Scientist: How does a small helical binder hold on to a site made largely of β-strands, where oily side chains lie among charged ones and backbone groups need hydrogen-bond partners? That is the problem posed by the bacterial tRNA threonylcarbamoyladenosine biosynthesis protein TsaE.

The target sequence is MAEQVKHAFFLADEEDTLAIGRAYAQCLKAPLVIFLEGDLGAGKTTFVRGVLQGLGASDIVVSPTYTLVEEYSTDDFVIHHLDLYRLTKPQDLEGLGFRDRVGQESVVFIEWPERAQSHLPEPDHRIQLSYRDEGRTLLIFSEGNSELDIVLR

The starting minibinder, 91 residues long, is EVDLEKFSPEAVKDMGAKELIKKMLKTLDELEKEEKNEKKKKEIRKLKKVLKEFKKESKDGNSIFVGGEILTVENILDLFKFNIERIEAIQ

Predicted complex (target, then binder):
């Protein structure tokens, strides 16, 4: 896998994170597995909220920290949002129906993938959010020949 | 106000990442000096600060590390363009 930084952003506030999420949504097509990496409060869930806004599904966005999984239907595919922070054993992924969620009409966002690393497929994209003094950086990694082209609105 | 053609791939093709950041910081210094909108000035200062942090994290003179990852010149150009466009759209 020839993974490289495809895009880098400096996000000064929460609205910037939402905006990048909305723009990223326009590049989505099923199937995709996306890892969201970063410390607690770095904006991983906010990014997913932006993605859902970009797909017109902003009515109800529920953090999956306690439920571990939330599911959202869109016109083109199903979004699965997993938060593995509270996953006690990597083997418990199967109890969440993980294999059924990774399929031909699904886009899967996984927060805290390191909690189950050996039990997850290779991601198509990896998104890393990191704190800076005045905001955050967001890096998007993909395969070197990927055609991920983010256009801001 | 910023002439982004000065930061086209052709304009910067022979620059390393650290040299590019120095050019960006000089441009932002001039932009800040002439800007009258205090909200825009504040955002210019934030962008300058993060670019200074990137330059400081450079270890070998031409490699820029962010979060333990090496950024390309193209990555840095995209980051700059995004934030310039955001700043120019304020108010």
């Amino acid at each position: 896998m020839a993974e490289q930084v495809k895009h880098a952003f400096f996000l000064a506030d929460e609205e910037d994170t939402l905006a990048i999420g909305r723009a990223y949504a326009q590049c989505l097509k099923a199937p995709l597995v996306i890892f969201l990496e970063g410390d607690l409060g770095a904006g991983k869930t906010t990014f997913v909220r932006g993605v859902l806004q970009g797909l017109g599904a902003s009515d109800i966005v529920v953090s999956p920290t306690y439920t571990l999984v939330e599911e959202y239907s869109t016109d083109d595919f199903v979004i699965h949002h997993l938060d593995l922070y509270r996953l006690t054993k990597p083997q418990d992924l199967e109890g969440l129906g993980f294999r059924d969620r990774v399929g031909q009409e699904s886009v899967v966002f996984i927060e805290w993938p390191e909690r189950a690393q050996s039990h997850l497929p290779e991601p198509d994209h990896r998104i890393q959010l990191s704190y800076r003094d005045e905001g955050r950086t967001l890096l998007i990694f993909s395969e070197g020949n990927s055609e991920l082209d983010i256009v801001l609105r | 106000e910023v002439d982004l053609e000065k930061f086209s791939p052709e304009a910067v093709k022979d620059m390393g990442a650290k040299e590019l950041i120095k050019k960006m910081l000089k441009t932002l210094d001039e932009l800040e000096k002439e800007e009258k909108n205090e909200k825009k000035k504040k955002e210019i200062r934030k962008l300058k600060k993060v670019l200074k942090e990137f330059k400081k994290e450079s270890k070998d003179g031409n490699s820029i590390f962010v979060g333990g990852e090496i950024l390309t010149v193209e990555n840095i150009l995209d980051l700059f363009k995004f934030n310039i466009e955001r700043i120019e759209a304020i108010q």

Colleague: All the structures and changes in binding here are computed, not measured. The binder's helix 2 faces the target's R132, D133 and E134, a loop lies near target L139 and F141, and helix 3 follows the strand carrying target A8, F9 and F10. Each candidate is built on the incumbent, the best design so far, and compared with it.

Scientist: What does E85->R do in helix 3?

Colleague: Predicted binding is greatly improved, and this becomes the incumbent. The contacts don't explain why: E85 has no lasting partner, and the arginine only grazes target R153. Reversing the charge may suit the wider electrostatics, but that is an inference.

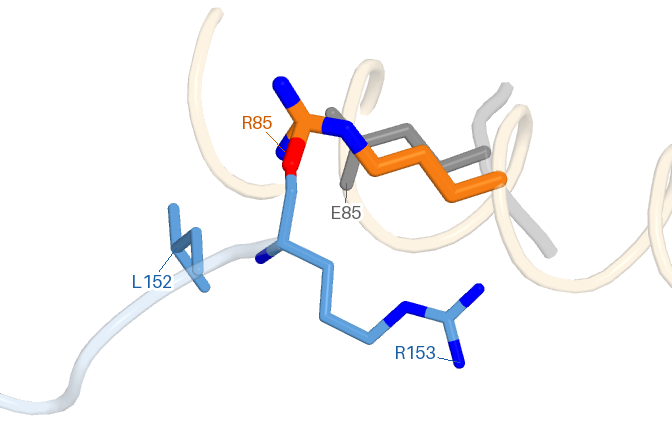
E85->R near target L152 and R153, with the old side chain gray, the new one orange and target residues blue. Here and below, any dashes link polar atoms that lie close in one sampled model; only those that persist from model to model count as bonds in the text.

Scientist: And E69->Y, in the loop?

Colleague: It ranks higher and is carried forward. The glutamate lies against target L139 and F141. Tyrosine keeps F141, reaches target V5 and hydrogen-bonds to target R126, while binder N75 gains a bond to the backbone of target K6. A neutral side chain plausibly suits this oily patch better than a carboxylate, which is costly to pull from water.

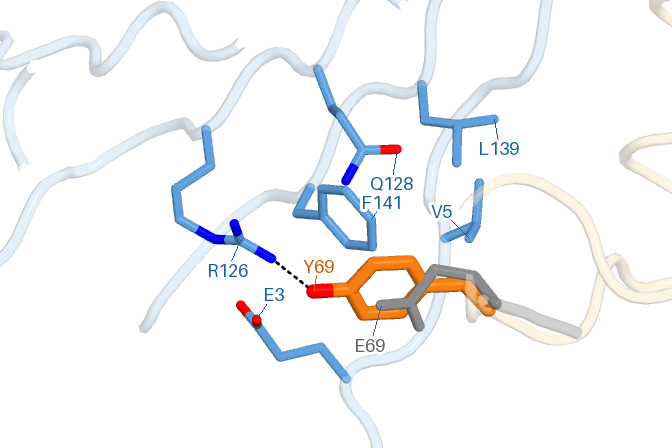
E69->Y with target V5, R126, L139 and F141.

Scientist: What about L71->Y, in the same loop?

Colleague: The modelled interaction gets much weaker, so leucine stays. Both residues touch target V5 and A8, and tyrosine adds L139. However, the loop makes new contacts with target E3, and binder K49 loses its packing against target D133 and E134. The larger ring may shift how the whole binder sits.

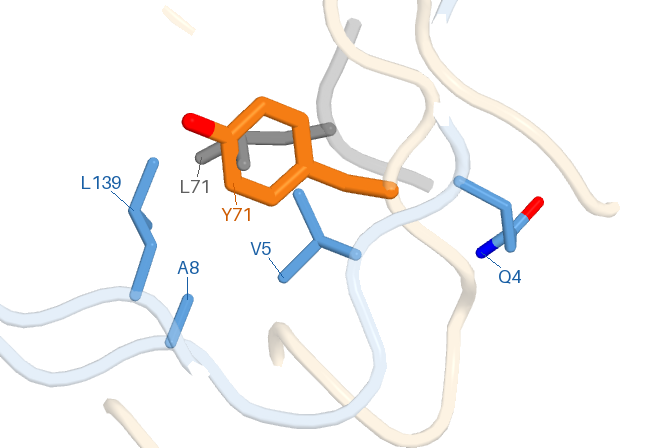
L71->Y with target V5, A8 and L139.

Scientist: How does N75->T in helix 3 fare?

Colleague: It is computed to be strongly unfavorable. Asparagine hydrogen-bonds to the backbone of target V5 and K6, whereas threonine merely rests against K6 and H7. Binder F54 and V66 lose contacts too. An amide can both donate and accept bonds along a backbone, and the shorter, branched threonine probably cannot reach the same partners.

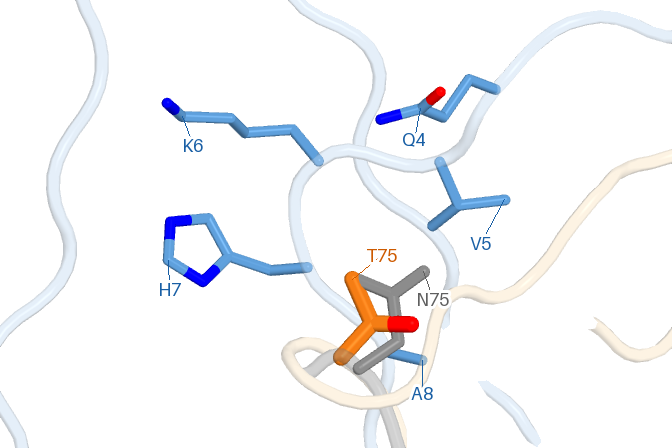
N75->T with target V5, K6 and H7.

Scientist: Suppose the edit is E57->T, in helix 2.

Colleague: The predicted effect is negative, so glutamate remains. It forms a salt bridge with target R132, while threonine finds no consistent partner. Binder V50 and F54 also lose touch with that arginine, suggesting that the bridge helps hold it against the helix.

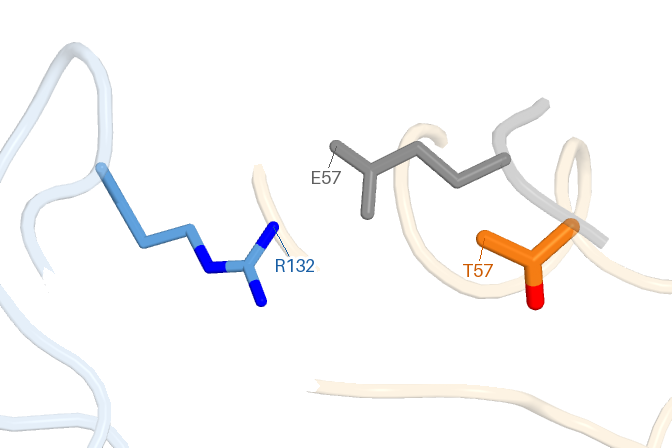
E57->T with target R132.

Scientist: What happens with G67->D, I70->E and D78->Q together?

Colleague: Predicted binding is improved, and the new incumbent carries all three. G67 only brushes target Q128, whereas aspartate hydrogen-bonds to target S130 and pairs with R132. Position 70 skims target V5 either way. D78 has no settled contact, but the longer glutamine lies against target H7 and F9, bonding to H7 and the backbone of I150. These polar links look useful, though no single edit can take the credit.

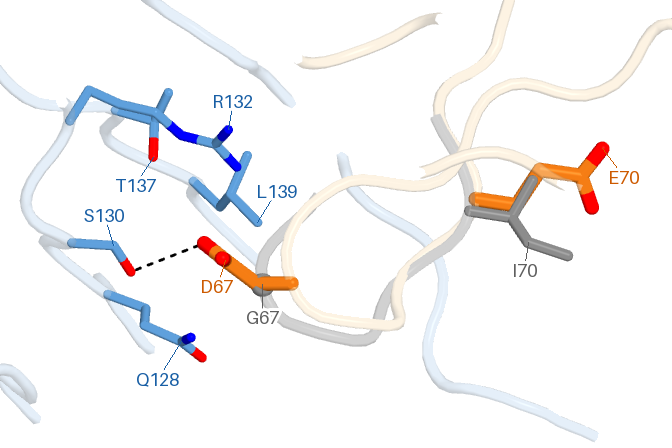
G67->D and I70->E with target Q128, S130 and R132.

Scientist: And the combination of L47->I, E53->L and E70->Y?

Colleague: That candidate ranks far lower, with no reliable placement on the target. In the incumbent, L47 and E70 lightly touch target F10 and V5 respectively, and E53 forms a salt bridge with target R132, despite lying near the like-charged D133. Leucine cannot supply that bridge, but the edits' effects can't be separated.

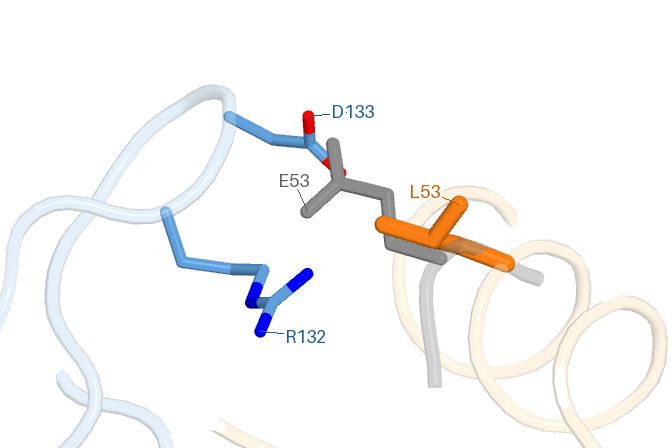
E53->L with target R132 and D133.

Scientist: How about D67->Q, E70->F and N75->E?

Colleague: The predicted effect is strongly negative, and the binding arrangement is too uncertain to read new contacts. The edits remove D67's charge beside target R132, put a ring at peripheral position 70, and replace the N75 amide that bonds to the target backbone. Glutamate cannot donate a hydrogen bond, which makes it a suspect, though an unproven one.

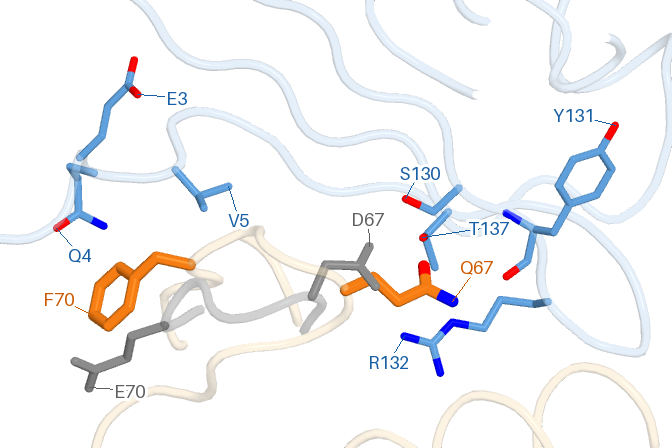
D67->Q and E70->F laid onto the earlier design's pose, with target V5, S130 and R132.

Scientist: What does Y69->N do?

Colleague: Predicted binding is essentially unchanged, and tyrosine is kept. Asparagine still meets target L139 and F141 but gives up V5 and the bond to R126. The ring therefore seems dispensable, and tyrosine's earlier advantage may owe more to removing the negative charge.

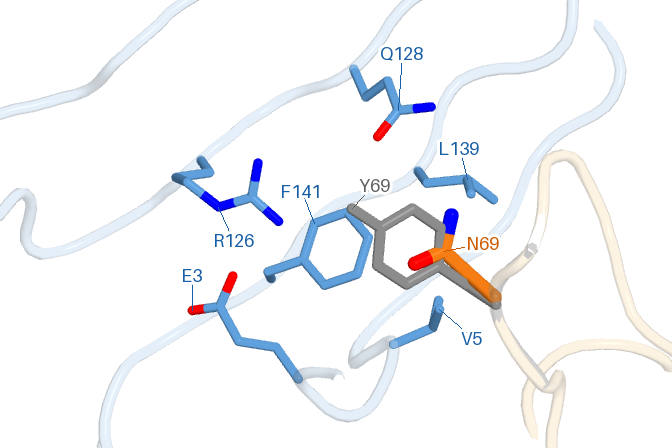
Y69->N with target V5, R126, L139 and F141.

Scientist: And its neighbor, with E70->L?

Colleague: It ranks about level, so the incumbent stands. Leucine, like glutamate, hardly reaches target V5. Binder Y69 switches its hydrogen bond from target R126 to Q128, and binder L71 loses contact with V5, at no apparent net cost. An oily side chain presumably has little to bury here.

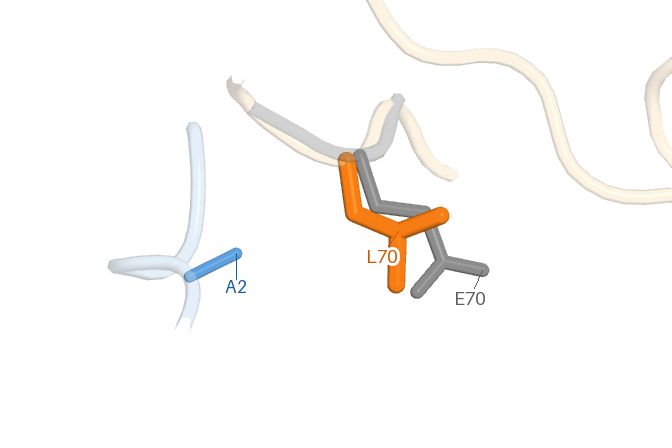
E70->L with target A2.

Scientist: What comes of F54->W, D67->Q and F82->K?

Colleague: Together they are computed to be highly unfavorable. F54 lies against target R132 and T137, but tryptophan only grazes T137. Q67 trades the salt bridge with R132 for contacts with target Q128 and L139, keeping the bond to S130. F82 nestles among target F9, D16, I20 and L152, of which lysine retains only F9 and L152. Poorer packing at both phenylalanine sites and a charge among oily residues are plausible causes, but neither is isolated.

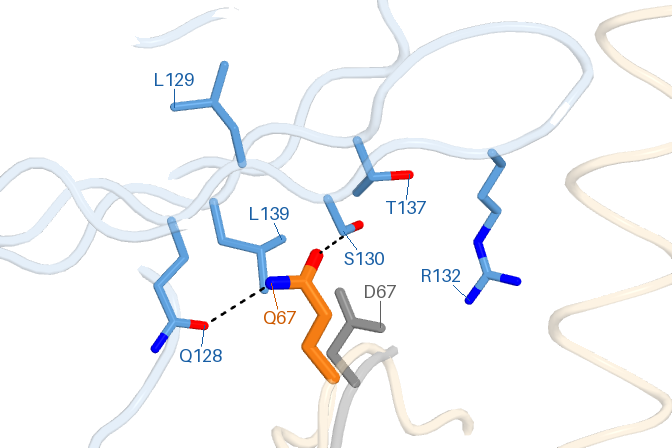
D67->Q with target Q128, S130, R132 and L139.

Scientist: What about D67->H alone?

Colleague: The modelled interaction holds about steady, and aspartate stays. Histidine gives up the links to target S130 and R132, instead leaning on Q128 and hydrogen-bonding to it. So this salt bridge looks replaceable, perhaps because another polar contact compensates.

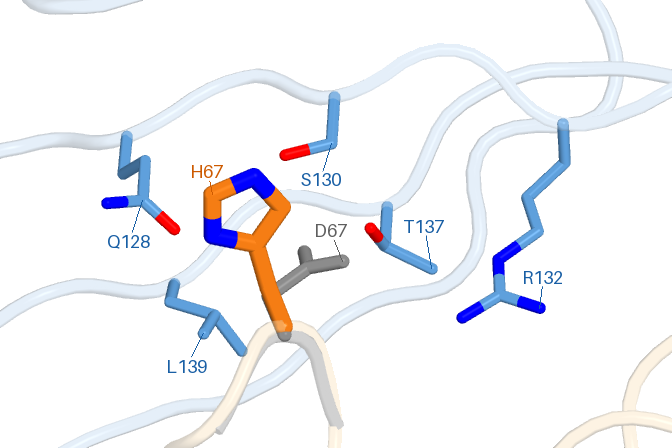
D67->H with target Q128, S130 and R132.

Scientist: And F54->A, in helix 2?

Colleague: Predicted binding is sharply reduced, so phenylalanine is retained. Its ring covers target R132 and T137, while alanine keeps no regular contact, and binder V50 loses R132 as well. The ring probably gives the long arginine side chain a surface to rest on. Tryptophan's poor contact earlier hints that shape matters as well as size.

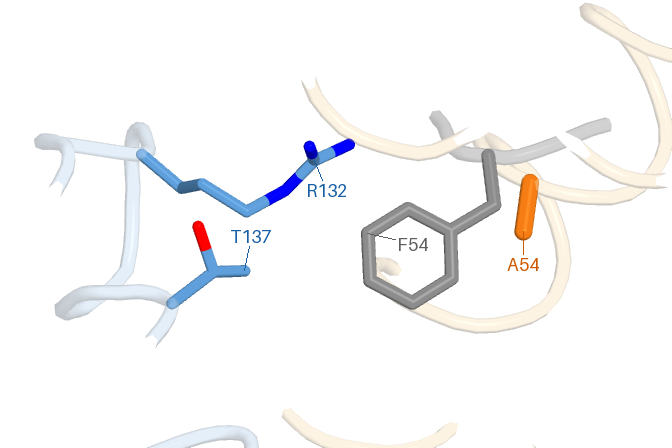
F54->A with target R132 and T137.

Scientist: How does E70->Q compare?

Colleague: The predicted effect is neutral, and the edit isn't adopted. Both side chains make only glancing contact with target V5. With glutamate, leucine and glutamine all ranking alike, this position seems to lie at the margin of the interface.

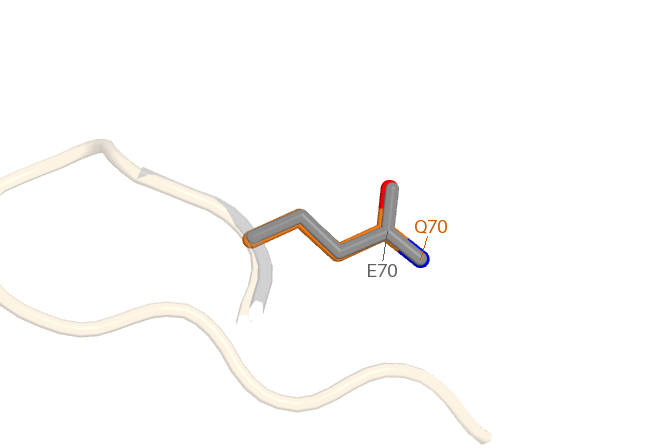
E70->Q, with no target residue close enough to be drawn.

Scientist: What about Q78->E, in helix 3?

Colleague: It ranks about the same, leaving glutamine in place. Glutamate keeps the contacts with target H7 and F9, including the hydrogen bond to H7, while the backbone partner changes from target I150 to A8. Both residues are longer than the original aspartate, so reach may matter more than charge.

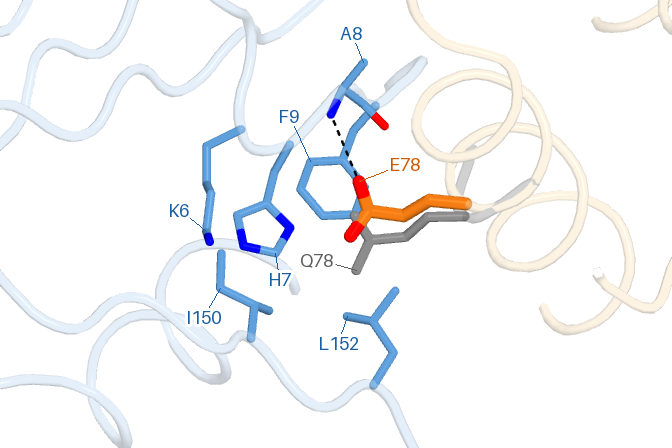
Q78->E with target H7, A8, F9 and I150.

Scientist: And Y69->F?

Colleague: Predicted binding shows no real change, so the incumbent keeps tyrosine. Phenylalanine covers the same target V5, L139 and F141 but lacks the hydroxyl that bonds to R126. As with asparagine, that bond appears optional. What the three comparable residues share is a lack of charge.

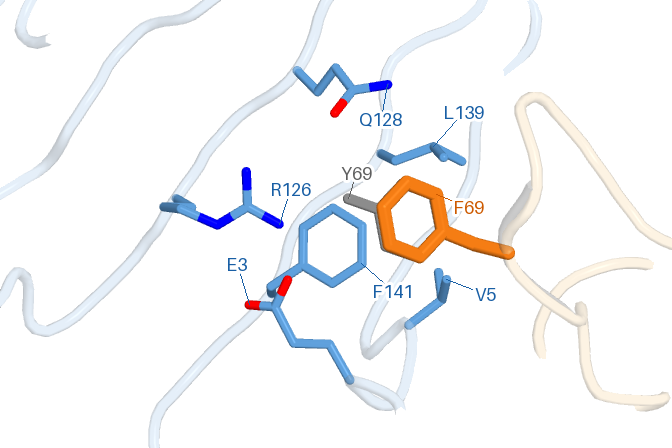
Y69->F with target V5, R126, L139 and F141.

Scientist: What happens with L47->W, K49->R and N75->W?

Colleague: The modelled interaction gets far weaker, and no trustworthy complex emerges. In the incumbent, L47 brushes target F10, K49 pairs with target D133, and N75 bonds to the target backbone. Arginine preserves the charge, but the tryptophans add considerable bulk. Losing N75 fits the earlier results, although this candidate cannot assign blame.

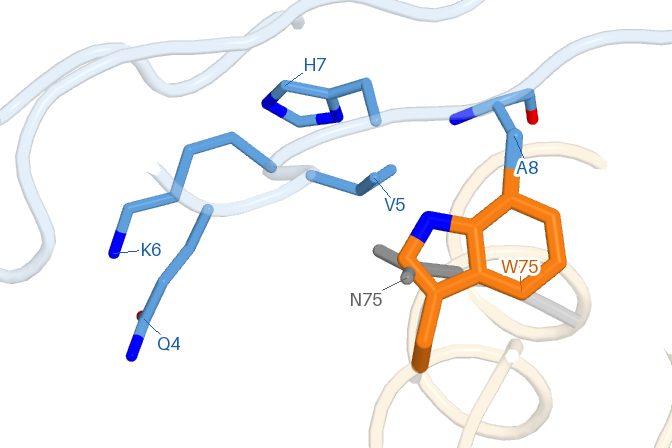
N75->W with target V5, K6 and H7.

Scientist: Which design comes out best overall?

Colleague: The one carrying G67->D, E69->Y, I70->E, D78->Q and E85->R. It ranks far higher than the start, and its interface is predicted with confidence.

Its sequence is EVDLEKFSPEAVKDMGAKELIKKMLKTLDELEKEEKNEKKKKEIRKLKKVLKEFKKESKDGNSIFVDGYELTVENILQLFKFNIRRIEAIQ

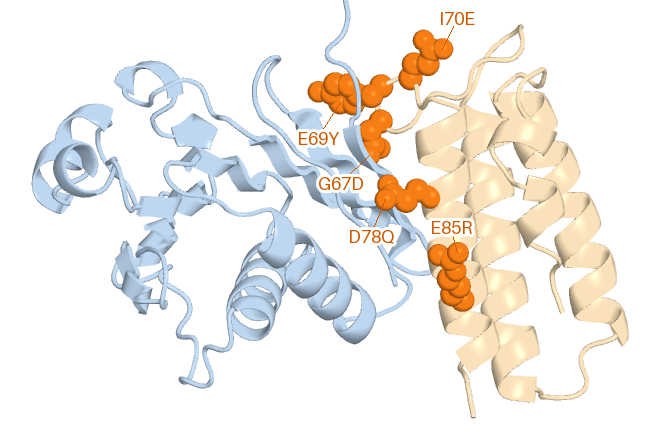
The final complex, with the target pale blue, the binder pale orange and side chains that differ from the start as orange spheres.

Scientist: So what does this target want from a binder?

Colleague: Around target R132, the predictions favor phenylalanine at binder position 54 and an acid at 57. Along the target's N-terminal strand, they favor asparagine at 75 for backbone bonding and leucine at 71. They also favor an uncharged residue at 69, and arginine over glutamate at 85, for reasons the contacts leave open. Position 78 takes a long polar side chain, 67 accepts aspartate or histidine, and 70 is tolerant.

Binder L79 and F82 supply oily contacts around target F9, N83 bonds to the backbone of F10, and K49, E53 and R86 form salt bridges, though none is tested alone. The predictions argue against shrinking 54, removing the acid at 57, putting tyrosine at 71 or giving up the amide at 75.